The target is a VOC domain-containing protein from Bacteria candidate phyla.

Target sequence: MKSNVAHIYLYVSDLKNSYGFYSKFLTFLDYRETVNKDWGFAFNNGGTSIWFEKARPGYVEKGYHRKRIGLNHLAFRVNSKEEVDKFYTEFLNANEIPTLYETPKPFPEYEEGYYAVYFEDPDRIKLEVAYYP

Starting antibody Fv, numbered sequentially along each chain: VH: DVQLQESGPSLVKPSQTLSLTCSVTGDSVSLRLWSWIRKFPGNRLEYMGYVDTRGDTYYNPSLKSRISITRDTSKNQYYLDLNSVTTEDTATYYCANMKNGYWGQGTLVTVSA VL: DIVLTQSPATLSVTPGNSVSLSCRASQSVLNAVHWYQQKSHESPRLLIKYASTRVSGIPSRFRGRGRGTRFRLSINSVETEDFGMYFCQQKFRNTYTFGGGTKLEIK

Predicted starting complex, target first:
Amino acid sequence: MKSNVAHIYLYVSDLKNSYGFYSKFLTFLDYRETVNKDWGFAFNNGGTSIWFEKARPGYVEKGYHRKRIGLNHLAFRVNSKEEVDKFYTEFLNANEIPTLYETPKPFPEYEEGYYAVYFEDPDRIKLEVAYYP
Amino acid sequence: DVQLQESGPSLVKPSQTLSLTCSVTGDSVSLRLWSWIRKFPGNRLEYMGYVDTRGDTYYNPSLKSRISITRDTSKNQYYLDLNSVTTEDTATYYCANMKNGYWGQGTLVTVSA
Amino acid sequence: DIVLTQSPATLSVTPGNSVSLSCRASQSVLNAVHWYQQKSHESPRLLIKYASTRVSGIPSRFRGRGRGTRFRLSINSVETEDFGMYFCQQKFRNTYTFGGGTKLEIK
């Protein structure tokens, strides 16, 4: 029996702010908007859906932190080093979104040919766009 | 119509802290990446650092131990503090939004005894 | 750190002639090089962004090209208002670096 991740569901602190970020980000990666409601939104690329909802009252204050137990980051795989560079230049750098770990760069310690860029969403959720053979 | 204006002292003594203010009109300090740049007497430009939309800062490594950039979104201003200055810090200081090419007119700061 | 080396340091030219200014990066910065002009007693003026994209209002005689480590700014038929300092500037990843500049002066 084989399976794939069907969907991922994220709480965010400010729905409008996160929509502004994720609609550009995910559209660049050829996701399409499937839900846009007062309570949340979602995008799909034909395989996996990504859902976003405003965190409930009382659960916003501590925020997200990638070093707490839970989600460390989400990674999106692309088909070449050149696609990582295009994503960096045309989306991240063009929109003045800072990157983490002095990326984009190779990560040979993960495996030969691994090339990635790391960044954050508005809640500091860590995101990665990567190529690896 | 976006305008940036530097303000602060034109003369600072060695070992003191150089402190400058950039006042922004026509745009919100909270919505852009805002930079400090300086021009030395020999026409060399040096990028000093920026503050981003979340209030995070990034500094030129050569200045990292002495520089602080902060902002006050309620006053629509951001600030430069450069500690322990020497005569080599004499320069014209600019505030800027690099992406859109918005620059202040610059302010000359002389460091001398 | 990424170092930008501009050459030549000074270019003397007669108005009407064309020039080319060089900028070399110590490591690849993809297309993330921008070009500024600074005339005496003025703030820097952005001319070209992302190696080759002219900013709105910049005359077509200014053209940029390059990718990776080697970049050039060309000025066809230099006009008298073009004299001054020219800087390349990179913003790759999270830091900015300026080149040392090229002074364009009348021959």

All structures and binding effects here are computed, and only experiments could confirm them.

The first candidate combines VH D56F, VH K99I and VL R93V, and gives a large predicted loss against the starting design. It cannot be placed reliably on the target. Originally, VH D56 forms a salt bridge with target R124, and VH K99 hydrogen-bonds to the backbone of target A94. VL R93, in CDR-L3, lies along target E102 and T103 and hydrogen-bonds to the backbone of E102 and P104. Hydrophobic side chains cannot make these bonds, a likely cost, though no single mutation can be blamed. The starting design remains the incumbent, the best so far.

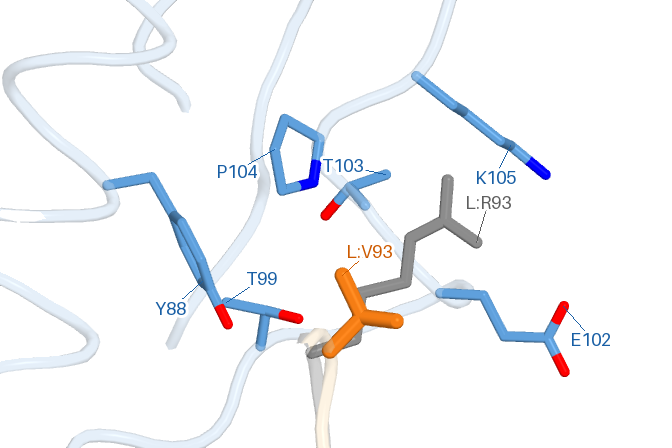
VL R93V near target Y88 and E102 to K105, with the old side chain gray, the new one orange and target residues blue. Throughout, dashed lines are the polar contacts of just the one model drawn; the text goes by what most predictions agree on, which may be fewer bonds.

VL Y50E, N94G and Y96F together come out behind in the prediction. VL Y50, in CDR-L2, hydrogen-bonds to the backbone of target N93, whereas glutamate only grazes target A94. Glycine gives up the hold of VL N94 on target P98 and the T99 backbone, and phenylalanine loses a faint touch on target E96. A new salt bridge from VL K91 to target E96 apparently does not compensate.

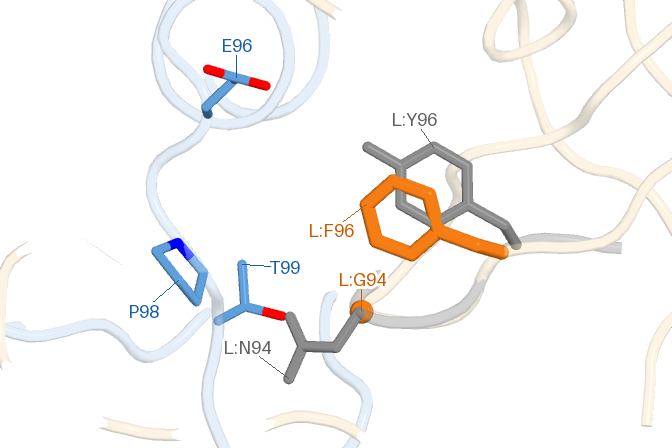
VL N94G and Y96F with target E96, P98 and T99.

VH R54Y, in CDR-H2, is expected to hurt. The arginine forms a salt bridge with target E120, although it also sits near the like charge of target R124. Tyrosine rests against target P98 and R124 and hydrogen-bonds to the D121 backbone. The salt bridge goes, as does the contact of VL N94 with target P98, and these losses may outweigh the new contacts.

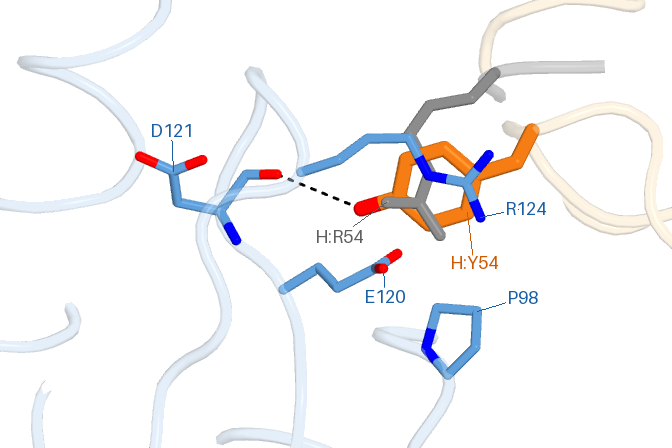
VH R54Y with target P98, E120, D121 and R124.

With VL N94H, the predicted loss is large, and the binding arrangement becomes uncertain. Asparagine fits against target P98 while hydrogen-bonding to the T99 backbone. Histidine can also form hydrogen bonds, but its bulkier ring may not fit so close to this loop.

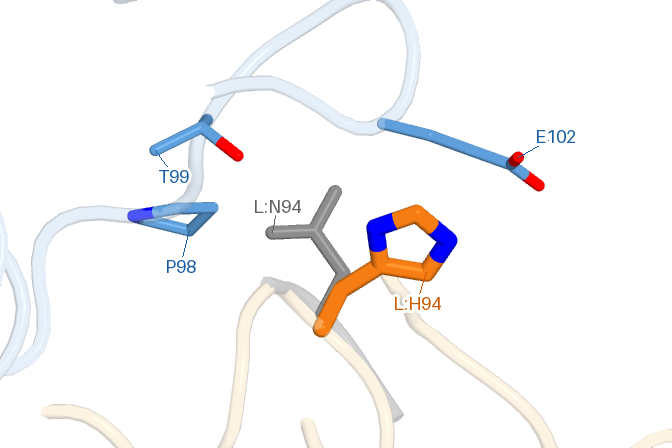
VL N94H beside target P98, T99 and E102.

VL N94E likewise falls far behind in the prediction, with no dependable placement. Glutamate is longer, negatively charged and unable to donate a side-chain hydrogen bond. Together with the histidine result, this suggests that the site depends on the size and bonding geometry of asparagine.

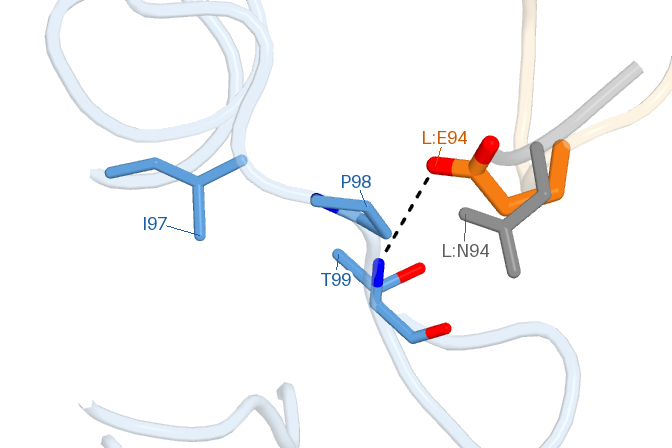
VL N94E beside target I97, P98 and T99.

VH D52L leaves predicted binding essentially unchanged. Aspartate only brushes target P98, while leucine settles against it, a natural partner for a proline ring. Elsewhere, VL N31 loses its packing against target T89. The extra hydrophobic contact brings no net benefit, and the aspartate stays.

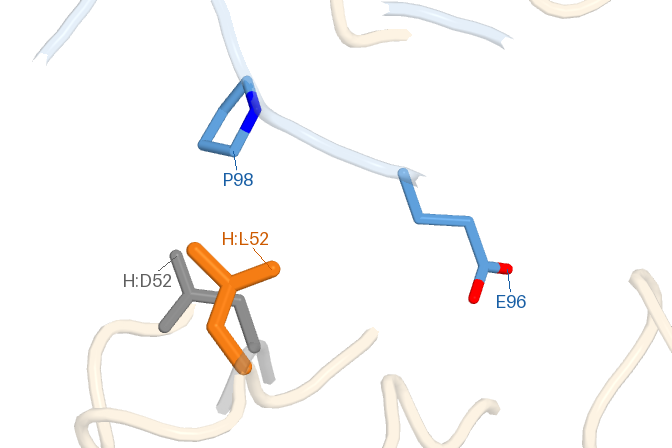
VH D52L with target E96 and P98.

VL A32V, in CDR-L1, is computed to be favorable. Alanine just reaches target N93, and valine extends this light contact to Y88 and T89 on the same helical surface. VL Y50 now lies against target N93 and hydrogen-bonds to its side chain instead of its backbone. VL K91 loses its bond to that side chain, and VL N31 loosens from target T89. A little more bulk probably improves the local fit. This candidate becomes the incumbent.

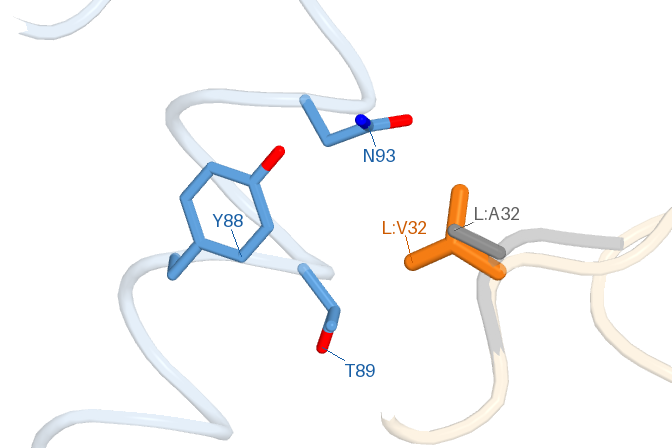
VL A32V with target Y88, T89 and N93.

Combining VH R54E, VL V32T and VL R93Q produces a large predicted loss and no trustworthy complex. Glutamate would put a negative charge where arginine pairs with target E120. Threonine makes the valine site more polar, and glutamine shortens and neutralizes the side chain that reaches target E102 and P104. Any of these could contribute.

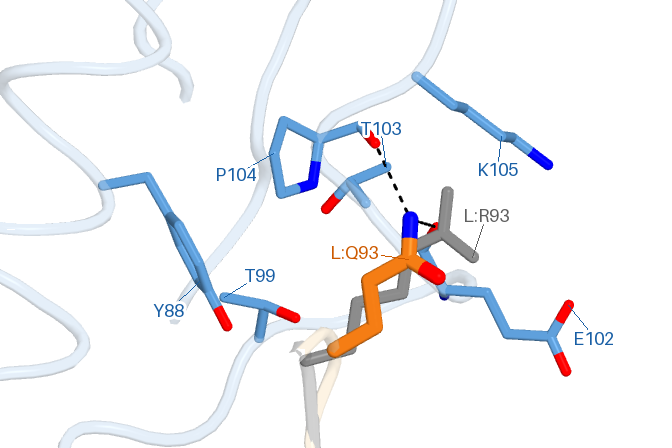
VL R93Q with target Y88, T99 and E102 to K105.

The candidate carrying VH D56R, VL K91L and VL F92W is computed to be unfavorable. At VH 56, the salt bridge with target R124 gives way to one with E120, leaving the new arginine near the positive charge of R124. Leucine keeps the main-chain bond from VL 91 to target N93. Tryptophan, like phenylalanine, contacts target Y88 and P104, but VL L30 loses its packing against Y88 and T89. Charge repulsion and crowding by the larger ring are both plausible causes.

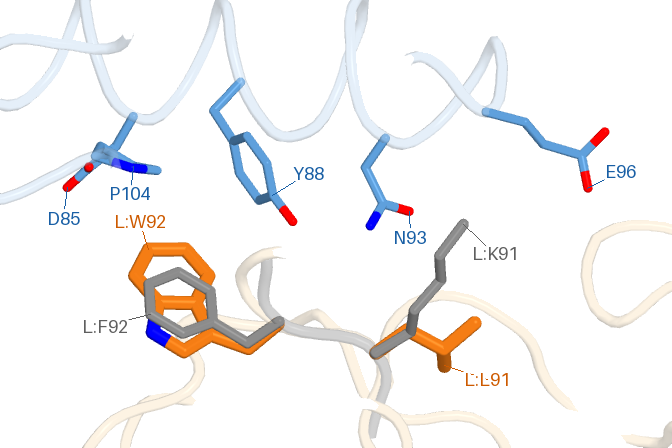
VL F92W and K91L with target D85, Y88, N93, E96 and P104.

VH D56A, VL R93I and VL N94S are expected to hurt badly as a set. The complex is too uncertain to read new contacts from. Alanine cannot pair with target R124, isoleucine cannot replace the arginine's bonds to the target's E102 and P104 backbone, and serine may be too short to bond to target T99.

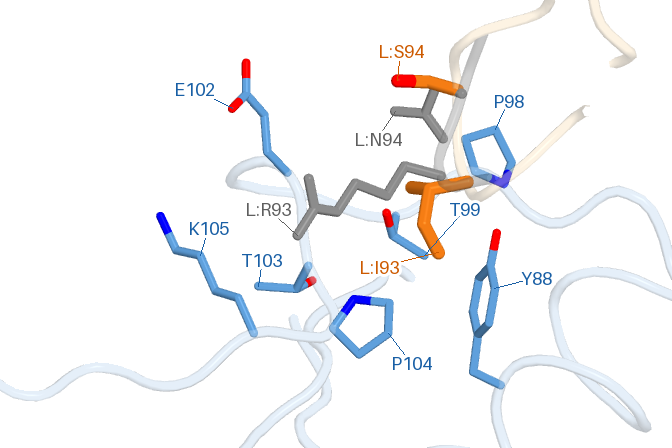
VL R93I and N94S, laid onto the incumbent's pose, with target Y88, P98, T99 and E102 to K105.

A large predicted loss also follows VH L33Y with VL L30Y and V32P, and the model finds no convincing way to dock the candidate. In the incumbent, VH L33 rests on target E96, while VL L30 covers target D85, Y88 and T89. Tyrosines may be too bulky for these places, and proline could distort CDR-L1, but the effects cannot be separated.

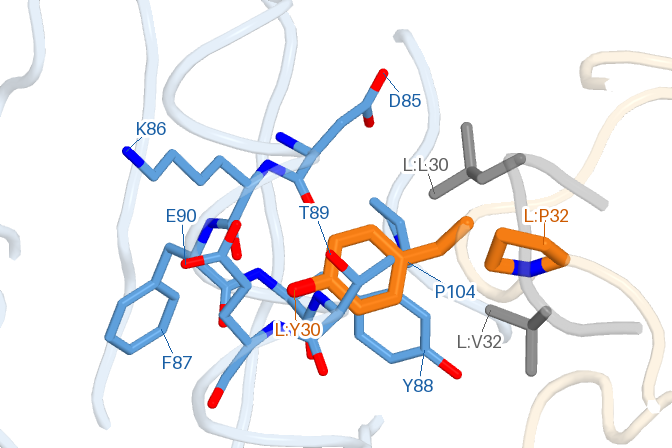
VL L30Y and V32P, laid onto the incumbent's pose, with target D85 to E90 and P104.

VH R54H with VL T95S and Y96R comes out ahead in the prediction. Histidine gives up the salt bridge with target E120 but eases the like-charge pairing with R124. It nestles against target P122 and R124, hydrogen-bonds to the D121 backbone, and bonds to R124 through its own main chain. VH D52 also closes onto target P98, although VH D56 now sits near the like charge of target E120. Neither new VL residue contacts the target consistently.

Tyrosine at VH 54 also reached the target's D121 backbone yet was predicted to hurt, so that bond alone is no explanation. The smaller ring may fit better, but the VL mutations could be helping indirectly. All three are carried forward in the new incumbent.

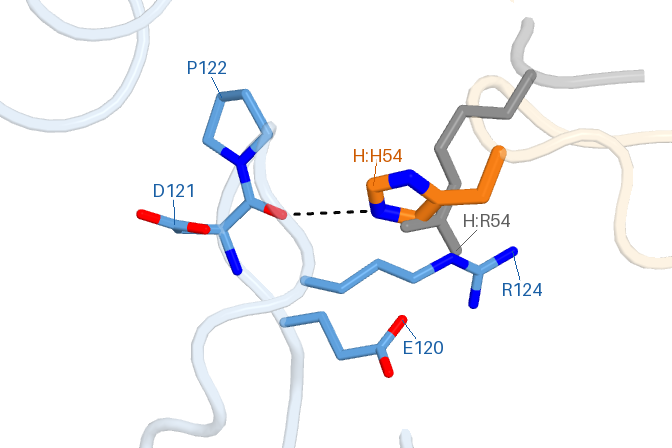
VH R54H with target E120, D121, P122 and R124.

On its own, VL R93N gives a predicted loss. The main-chain bond to target Y88 survives, as does contact with E102. The shorter side chain, however, loses the bonds to the target's E102 and P104 backbone and the contact with T103. Arginine's reach and hydrogen-bond donors seem to matter, consistent with the predicted losses in candidates carrying valine, glutamine or isoleucine here.

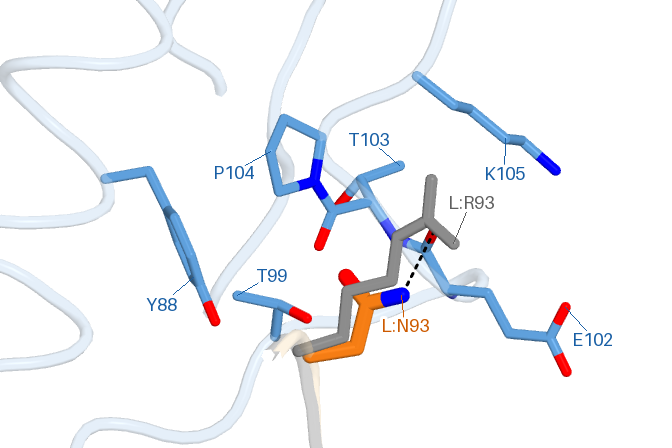
VL R93N with target Y88, T99 and E102 to K105.

VH M98L, in CDR-H3, is computed to be about neutral. Both side chains only skim target E96, and a new bond to E96 from the VH K99 main chain makes no clear difference. Methionine is retained.

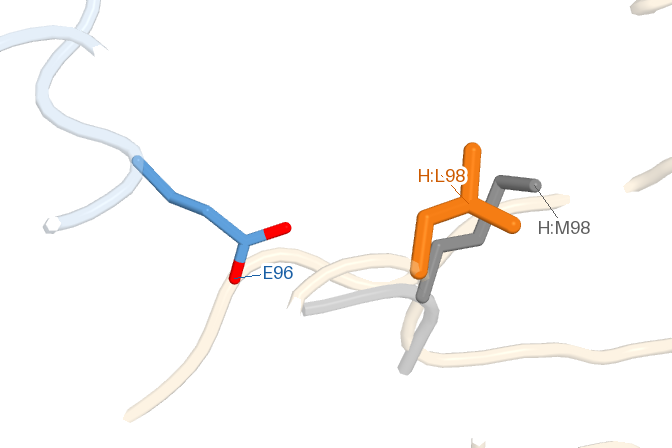
VH M98L beside target E96.

The prediction also holds roughly level for VH K99T. Lysine lies against target E96 without forming a salt bridge, and threonine keeps that contact while adding a hydrogen bond. A positive charge therefore seems dispensable here, but the incumbent is unchanged.

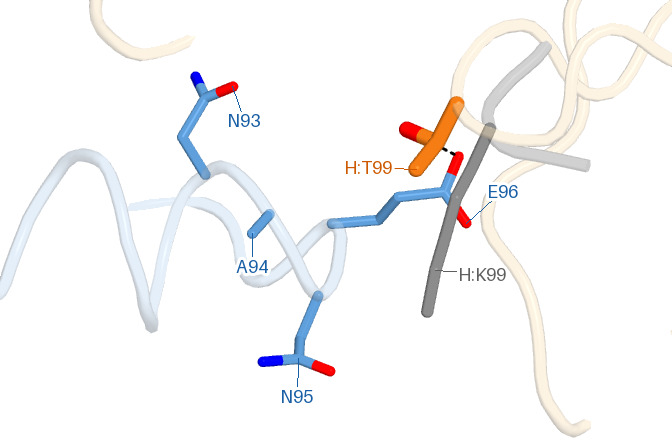
VH K99T with target N93, A94, N95 and E96.

VL V32F is computed to be strongly unfavorable. Phenylalanine presses against target Y88, T89 and N93, which valine only brushes. Meanwhile, VL L30 loses its packing against target D85 and Y88, and VL F92 loses its own against Y88. The ring probably displaces its neighbors, so there seems to be room for a small step up from alanine and little more.

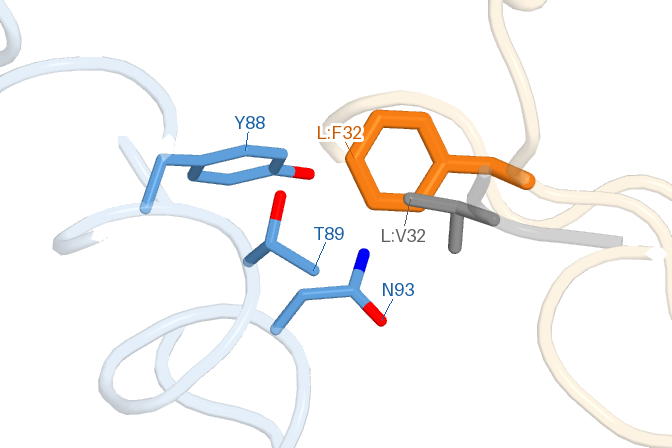
VL V32F with target Y88, T89 and N93.

VH L33F, VH D56S and VL N31S together trail the incumbent in the prediction. Phenylalanine preserves the contact with target E96. Serine at VH 56 escapes the like charge of target E120 but forfeits the salt bridge with R124, and serine at VL 31 drops a faint contact with target T89. VH H54 also loses its hold on target D121 and P122, and VH D52 on P98. This loosening of CDR-H2 may explain the result, without singling out a mutation.

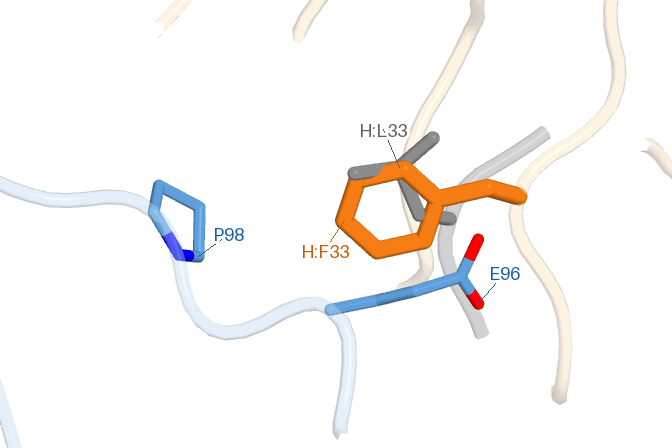
VH L33F with target E96 and P98.

The best design overall carries VH R54H and VL A32V, T95S and Y96R. It shows a large predicted gain over the start, and its interface is modelled with confidence.

Final sequence: VH: DVQLQESGPSLVKPSQTLSLTCSVTGDSVSLRLWSWIRKFPGNRLEYMGYVDTHGDTYYNPSLKSRISITRDTSKNQYYLDLNSVTTEDTATYYCANMKNGYWGQGTLVTVSA VL: DIVLTQSPATLSVTPGNSVSLSCRASQSVLNVVHWYQQKSHESPRLLIKYASTRVSGIPSRFRGRGRGTRFRLSINSVETEDFGMYFCQQKFRNSRTFGGGTKLEIK

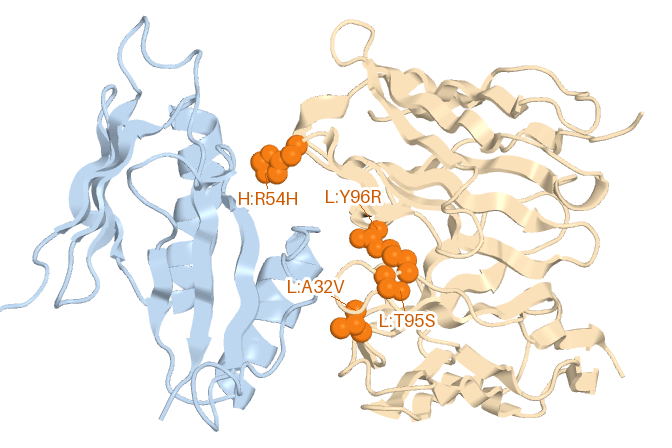
The final complex, with the target pale blue, the binder pale orange and side chains that differ from the start as orange spheres.

For this target, the predictions favor a CDR-L3 that grips the loop from target P98 to P104. That calls for a long hydrogen-bond donor, arginine, at VL 93 and a compact amide, asparagine, at VL 94. On the target's helical surface at D85, Y88, T89 and N93, they favor a small branched valine at VL 32. The best design also keeps hydrophobic VL L30 and F92 against that surface and VL Y50 bonded to target N93, though these three are never tested alone.

Around target E120 to R124, the favored arrangement is histidine at VH 54, supported only in combination with VL S95 and R96, beside an aspartate at VH 56 that pairs with target R124. VH 52, 98 and 99 tolerate the single mutations tried without a predicted gain. The predictions argue against shortening VL R93, putting histidine or glutamate at VL 94, and placing a bulky ring at VL 32 or tyrosine at VH 54. An added contact is a poor trade when it costs neighboring residues theirs.